# Reading an antibody interface with Yersinia pestis LcrR

The starting design is an antibody Fv modelled against low calcium response locus protein R (LcrR) of Yersinia pestis. Its heavy chain lies across the target's strands and neighbouring loops, while its light chain meets one of those loops.

Target: MMADPLIPWLTEHGLVCHPHTLSGTPISLGSAFQLAGLKLAWRVEIEQRRVWIVLIQRVEQRRGLKNPFAALYMLANAARAVLGPDYYLYGNVDVLAGSSLSTQRLAHFYRRWTGAKELSTGWFSLKVSQVITLSNMKKRQNNGFA

Starting design: VH: QVQLQESGPGLVKPSETLSLTCTVSGFSFTLYIIHWVRQAPGKGLEWLGVITNLGRTAYNTPFTSRLTISVDTSKNQFSLKLSSVTAADTAVYYCARDRYDVMEHWGQGTLVTVSS VL: EIVLTQSPDFQSVTPKEKVTITCRASQSVGDNLHWYQQKPDQSPKLLIKHASELASGIPSRFSGSGSGTDFTLTINSLEAEDAATYYCQQSYSGPITFGQGTKLEIK

Computed backbone of the complex, before any changes:
Amino acid sequence: MMADPLIPWLTEHGLVCHPHTLSGTPISLGSAFQLAGLKLAWRVEIEQRRVWIVLIQRVEQRRGLKNPFAALYMLANAARAVLGPDYYLYGNVDVLAGSSLSTQRLAHFYRRWTGAKELSTGWFSLKVSQVITLSNMKKRQNNGFA
Amino acid sequence: QVQLQESGPGLVKPSETLSLTCTVSGFSFTLYIIHWVRQAPGKGLEWLGVITNLGRTAYNTPFTSRLTISVDTSKNQFSLKLSSVTAADTAVYYCARDRYDVMEHWGQGTLVTVSS
Amino acid sequence: EIVLTQSPDFQSVTPKEKVTITCRASQSVGDNLHWYQQKPDQSPKLLIKHASELASGIPSRFSGSGSGTDFTLTINSLEAEDAATYYCQQSYSGPITFGQGTKLEIK
Repeated sequence: MMADPLIPWLTEHGLVCHPHTLSGTPISLGSAFQLAGLKLAWRVEIEQRRVWIVLIQRVEQRRGLKNPFAALYMLANAARAVLGPDYYLYGNVDVLAGSSLSTQRLAHFYRRWTGAKELSTGWFSLKVSQVITLSNMKKRQNNGFA
Repeated sequence: QVQLQESGPGLVKPSETLSLTCTVSGFSFTLYIIHWVRQAPGKGLEWLGVITNLGRTAYNTPFTSRLTISVDTSKNQFSLKLSSVTAADTAVYYCARDRYDVMEHWGQGTLVTVSS
Repeated sequence: EIVLTQSPDFQSVTPKEKVTITCRASQSVGDNLHWYQQKPDQSPKLLIKHASELASGIPSRFSGSGSGTDFTLTINSLEAEDAATYYCQQSYSGPITFGQGTKLEIK
């Protein structure tokens, strides 16, 4: 299995990346990191020019609001920097495990917060060239959502 | 909505190769992870193996020498070949789509009888 | 290989009764244990995922509990349509394995 092309960039930006496997098998589904209390797993599909979001899962209990988009923005910035502006992130809002928000409210937040395009109920794409960087979203306020 | 349909010959002679196809239809923007599971008449479920739409496989240990699972991504078709079959391979064969480590959607199954 | 042992193998039950089926794993599987229902001449149908999460479209009379090695499927008011064979399945460690099944019949 060739290493994921985003890992060097993500490592340079302070993230620890690990393989993400299909449980009960040695099959790798992609790579994962943790950021802001969430585990985000992804796989790059070069032929389809997309980064597939395999899983977004809460891994810490927290009081108050948390920014579910920090990990997604980090991944999108890695993809834009490494793969180029013509890539898309693809995923389903149902992968955000542990969220207290309904699927409809999560879809609303994804559209309003990221500019993602809904392809079908709960399925989204986000062109990486359109990602607003964390530095542009009042970085000192820890990205406003909390 | 994901739909799975198994197809194959129904009858296979001993020592020959059993060949099955699972056709997957539905929304095409997702990763397909397809398990093959069989059930001998009156018996329980037996996991055979799994494949992703990128062709990566894992097989149950007793089958590693006889079983090949493959995929044709242009047709969303997953194939199973089991060589050197005996009467013990008579079973209903299912394909099932995995989502989040769970076999969420199952095909209707196809009976394969191994008989002279 | 992780062996899953279900109990009982067979149970004849009266409608409206509460039914419990157990699944014991030969080693810990965390919450990576799932339950399936198989009616006569039909394919298996997912009931419970990850020990306790009800699958989409499954009636609320079904529930699951447990973690580690001991798991329970509960049907809180049995209906005639619940006559079926029930299987537990683990996805913690390869190979993926199923329990031997529990057949429920209606009296």

All structures and outcomes here are computed rather than measured, with each verdict reflecting how a structure predictor rates the variant's interface. Binder residues carry H: or L: for the heavy or light chain, and target residues have no prefix. Numbering is sequential along each chain.

The target loop from L22 to I27 is held from several sides. H:I33 rests against L22 and strand residue L29, H:V50 against L22, and H:A58 against T25 and I27. H:D101 hydrogen-bonds to S23, while L:S91 and L:G94 bond backbone to backbone with G24. Elsewhere, H:T30 meets W52, H:L54 meets R43, H:R56 meets M1 and H:Y100 meets V95.

## CDR-H1 and CDR-L3

Problem 1. What does H:S28R, a long, charged side chain in CDR-H1, do?

Solution. The prediction stays about level. Serine has no stable partner, whereas arginine makes a backbone hydrogen bond with W123. H:L31 also reaches L29 and V54, and H:R97 forms a salt bridge with D94. These contacts bring no clear advantage, and the change is dropped.

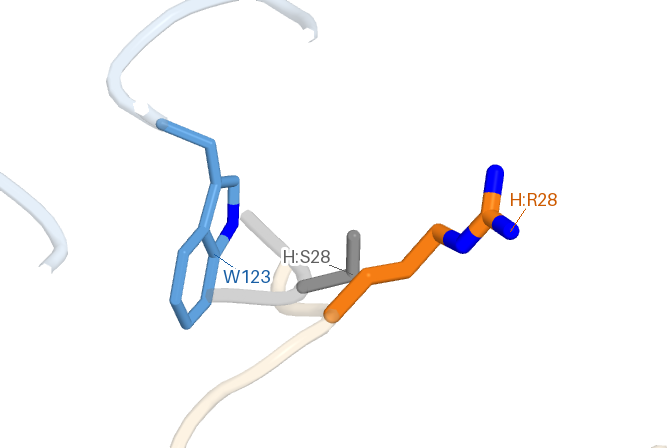
H:S28R near W123, with the old binder overlaid on the new pose, the old side chain gray, the new one orange and the target blue. Only one of the repeated predictions is pictured each time, with dashes for its possible hydrogen bonds; the text follows the consensus of the predictions, so the two can differ.

Problem 2. Next door, how does H:F29L fare, trading an aromatic ring for a branched chain?

Solution. The calculation has no real preference. Phenylalanine only grazes W123 and leucine finds no lasting contact, so there is probably little to lose. Phenylalanine stays.

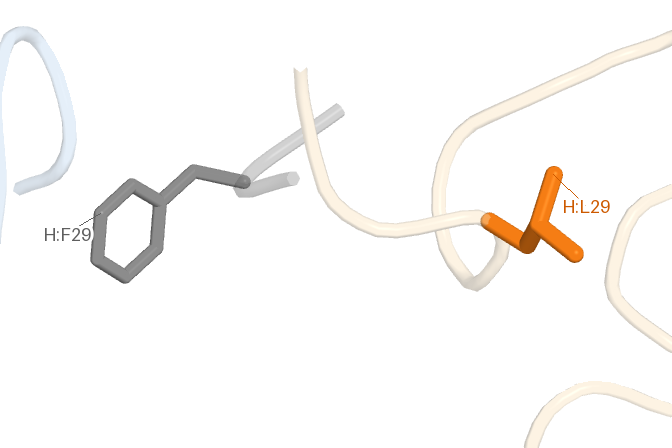
H:F29L, with the old binder overlaid on the new pose and no target residue near enough to draw.

Problem 3. What follows from L:I96S, which makes a CDR-L3 side chain small and polar?

Solution. Predicted binding hardly moves. Isoleucine's faint touch on G24 and T25 disappears, while contacts form elsewhere, including a salt bridge from L:E53 to R62. The isoleucine seems to contribute little, but it remains.

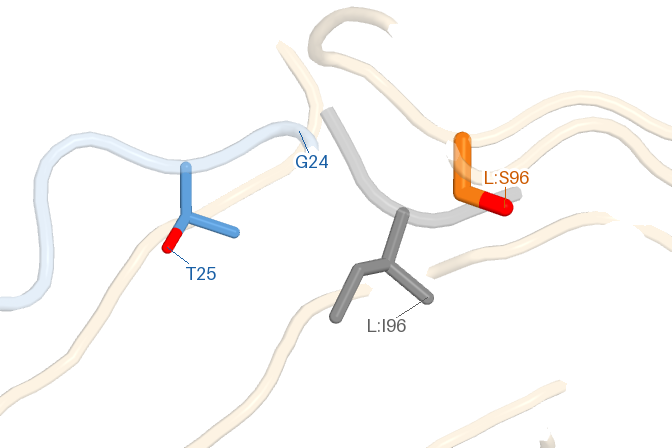
L:I96S beside G24 and T25.

Problem 4. How does proline suit the same loop, through L:S91P?

Solution. It comes out about even and is not kept. The backbone bond to G24 survives, presumably through the carbonyl, since proline has no amide hydrogen. L:G94 loses its bond to G24, while CDR-H1 picks up T121 and H:Y100 meets D94.

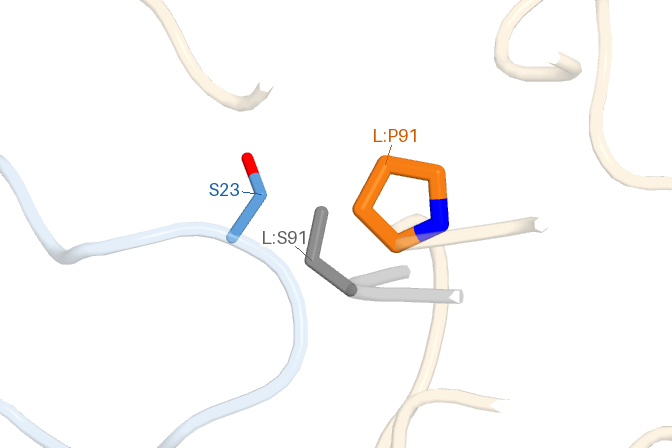
L:S91P beside S23.

Problem 5. What happens when H:F29G removes a CDR-H1 side chain entirely?

Solution. The change is neither favored nor disfavored by the calculation. Glycine skims W52 and W123, much as the ring skims W123, and H:T30 gains a hydrogen bond to W123. The ring appears dispensable in this setting, and the working design is still the starting one.

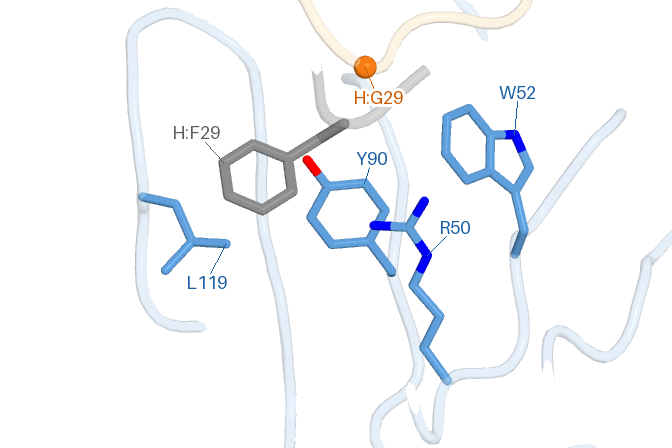
H:F29G with R50, W52, Y90 and L119.

## Heavy-chain loops over the target's strands

Problem 6. In CDR-H2, what is the effect of the longer side chain of H:T52M?

Solution. It falls far behind in the prediction and is discarded. Threonine lightly brushes I27, but with methionine the complex cannot be placed reliably. Crowding near the target loop is a possible cause, though there are no trustworthy contacts to confirm it.

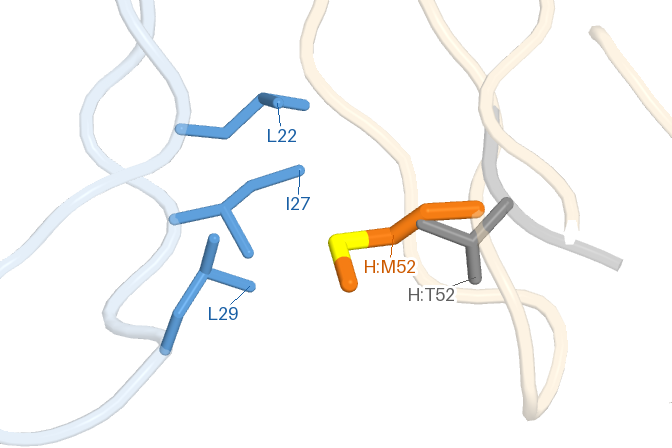
H:T52M near L22, I27 and L29, with the old binder overlaid on the new pose.

Problem 7. How does H:T30G, a flexible glycine in CDR-H1, compare?

Solution. It comes out slightly ahead in the prediction and enters the working design. Threonine's packing against W52 gives way to glancing contact with W52 and W123. The contacts do not explain the gain, although glycine may let the loop settle differently.

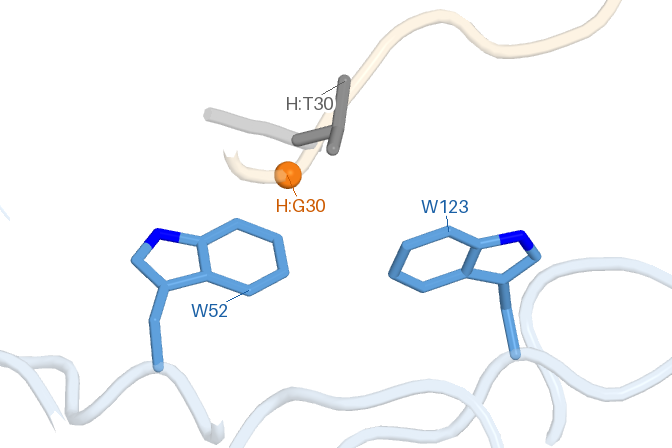
H:T30G beside W52 and W123.

Problem 8. What does shrinking another CDR-H1 residue, with H:F27V, bring?

Solution. Computed binding is much the same, so the change is set aside. A marginal contact with W123 vanishes, while H:F29 engages S120 and W123, and L:I96 settles against G24. These adjustments may make up for the missing ring.

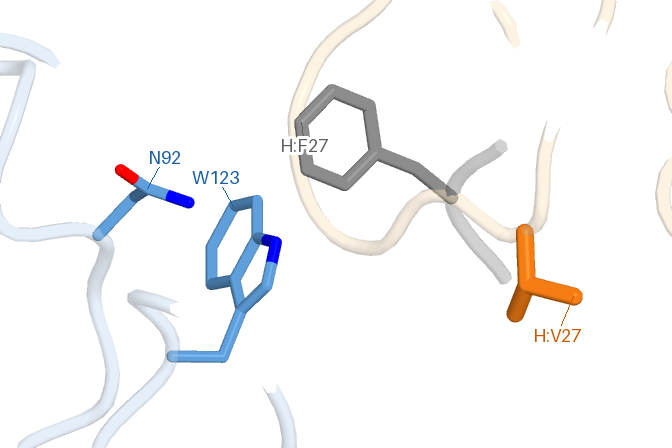
H:F27V with N92 and W123.

Problem 9. At the other end of CDR-H1, how does the aromatic H:I33Y fare?

Solution. It is predicted to diminish binding slightly, and isoleucine stays. Both residues lie against L22 and L29. With tyrosine, however, H:A58 loses T25, and H:Y100 loses its contact with L55 and its bond to the D94 backbone, despite new contacts along CDR-H1. The larger ring may nudge the binder out of its fit.

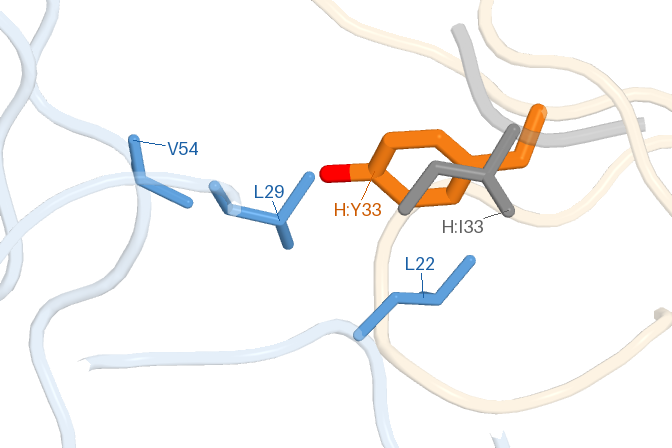
H:I33Y with L22, L29 and V54.

Problem 10. And what does tyrosine do in CDR-H2, as H:L54Y?

Solution. The calculation plainly favors it, and it joins the working design. Like leucine, tyrosine lies against R43, and it adds a hydrogen bond to the backbone of target S28. Aromatic faces pair well with arginine's flat, charged tip, so either the ring or the new bond could be responsible.

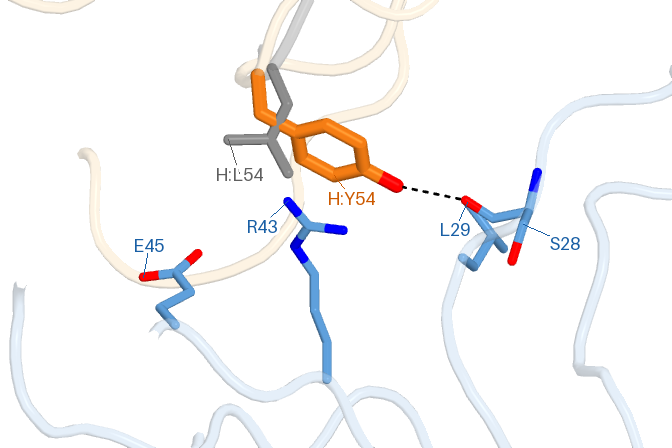
H:L54Y with target S28, L29, R43 and E45.

Problem 11. What if H:G30V puts a branched side chain back into CDR-H1?

Solution. The prediction is essentially unchanged, and glycine is retained. Valine presses against W123, which glycine only grazes, but H:F29 loses W123 and H:L31 loses L29. Hydrogen bonds also appear from H:Y54 to R43 and from H:R99 to D94. Since valine is about the size of threonine, simple relief of crowding is an unlikely explanation for step 7.

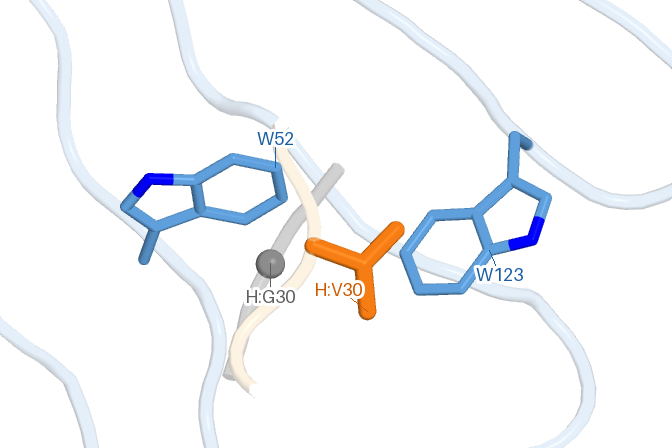
H:G30V beside W52 and W123.

Problem 12. What comes of removing the CDR-H2 tyrosine's hydroxyl with H:Y54F?

Solution. The two come out roughly tied in the prediction. Phenylalanine keeps the packing against R43 and loses the bond to target S28, while H:S28 gains contact with W123. This suggests that the ring matters more than the hydroxyl in step 10. Tyrosine is carried forward.

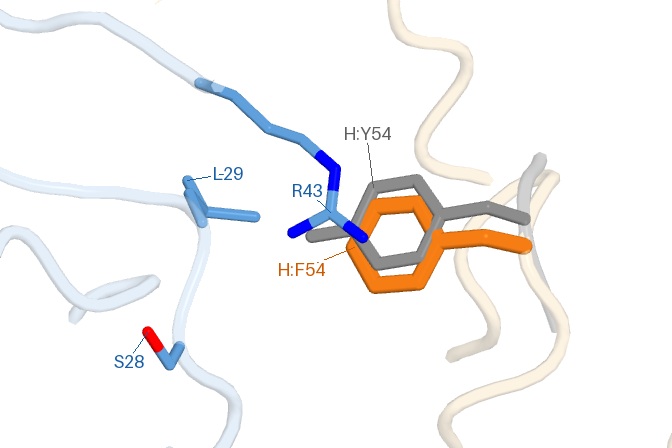
H:Y54F with target S28, L29 and R43.

## CDR-H3 and the surrounding loops

Problem 13. How does H:Y100H, a smaller and more polar ring in CDR-H3, compare?

Solution. It is predicted to boost binding slightly and is adopted. In the working design, tyrosine sits against L55 and A97 and bonds to the D94 backbone. Histidine keeps these contacts, adds packing against V95 and bonds to the L96 backbone. Its compact ring, whose nitrogens can donate or accept hydrogen bonds, may fit this stretch of backbone more closely.

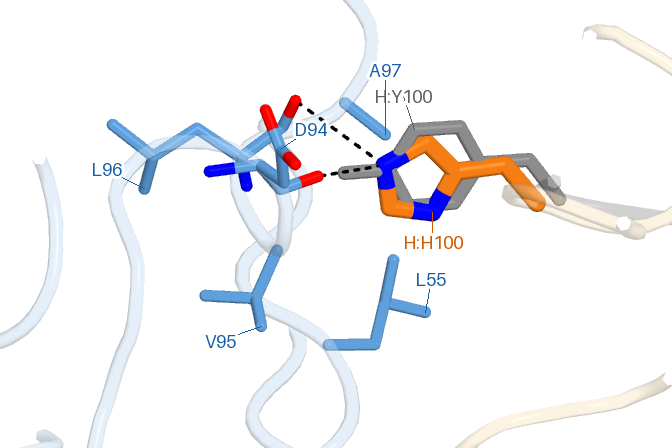
H:Y100H with L55, D94, V95, L96 and A97.

Problem 14. What does the CDR-H1 change H:S28R do in this newer background?

Solution. Again the calculation is indifferent, and serine stays. Serine has no consistent partner and arginine merely brushes S120, suggesting a position at the rim of the interface.

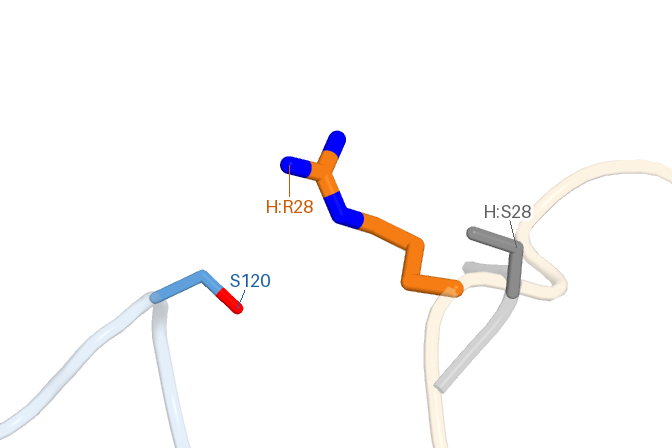
H:S28R near S120.

Problem 15. How does L:S91P in CDR-L3 fare on this working design?

Solution. Predicted binding holds steady, so the change is left out. Either residue makes the backbone bond to G24, which may be why the swap is tolerated. New packing of H:F27 against L119 and S120 adds no evident benefit.

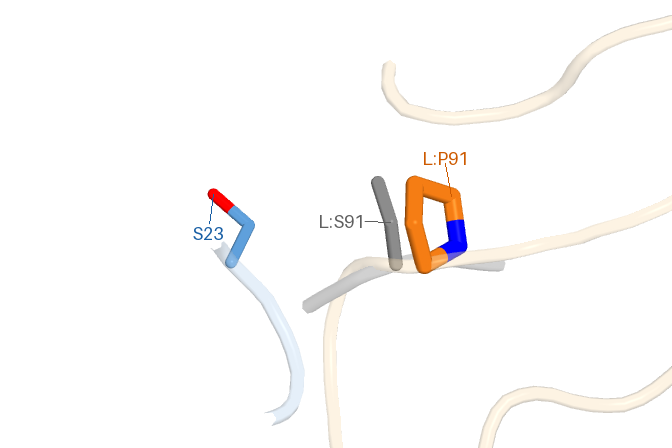
L:S91P beside S23.

## The whole interface

The best design combines H:T30G, H:L54Y and H:Y100H. It comes out far ahead of the start in the prediction, and its interface is modelled with moderate confidence.

Best design: VH: QVQLQESGPGLVKPSETLSLTCTVSGFSFGLYIIHWVRQAPGKGLEWLGVITNYGRTAYNTPFTSRLTISVDTSKNQFSLKLSSVTAADTAVYYCARDRHDVMEHWGQGTLVTVSS VL: EIVLTQSPDFQSVTPKEKVTITCRASQSVGDNLHWYQQKPDQSPKLLIKHASELASGIPSRFSGSGSGTDFTLTINSLEAEDAATYYCQQSYSGPITFGQGTKLEIK

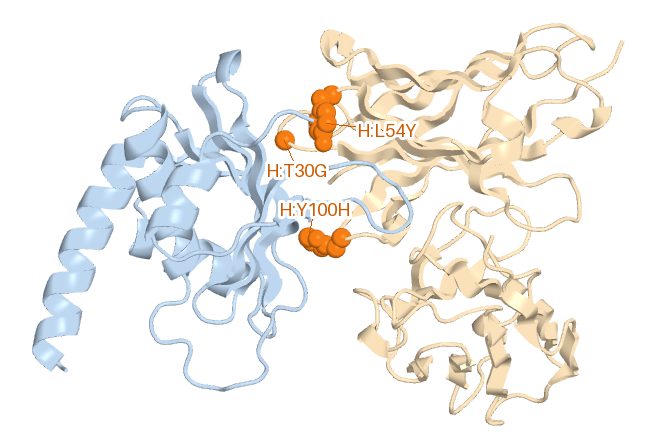
The whole complex, with the target pale blue, the binder pale orange and the side chains that differ from the start as orange spheres.

The predictions favor a binder that holds the L22 to I27 loop with compact hydrophobic residues at H:I33, H:V50 and H:A58, hydrogen bonds from H:D101 to S23, and CDR-L3 backbone against G24. Much of this rests on modelled contacts alone, as do the salt bridge from H:R99 to D94 and the packing of H:L31 against L29.

Around that core, the calculation prefers an aromatic ring at H:54 against R43 and, more mildly, histidine at H:100 against L55 and the D94 to A97 stretch. At H:30, glycine edges out threonine, and valine does about as well as glycine. H:F27 and H:F29 end up against W123, although both tolerate smaller residues in earlier backgrounds.

The predictions argue against extra bulk beside L22, I27 and L29: tyrosine at H:33 costs a little, and methionine in place of the small H:T52 costs a great deal.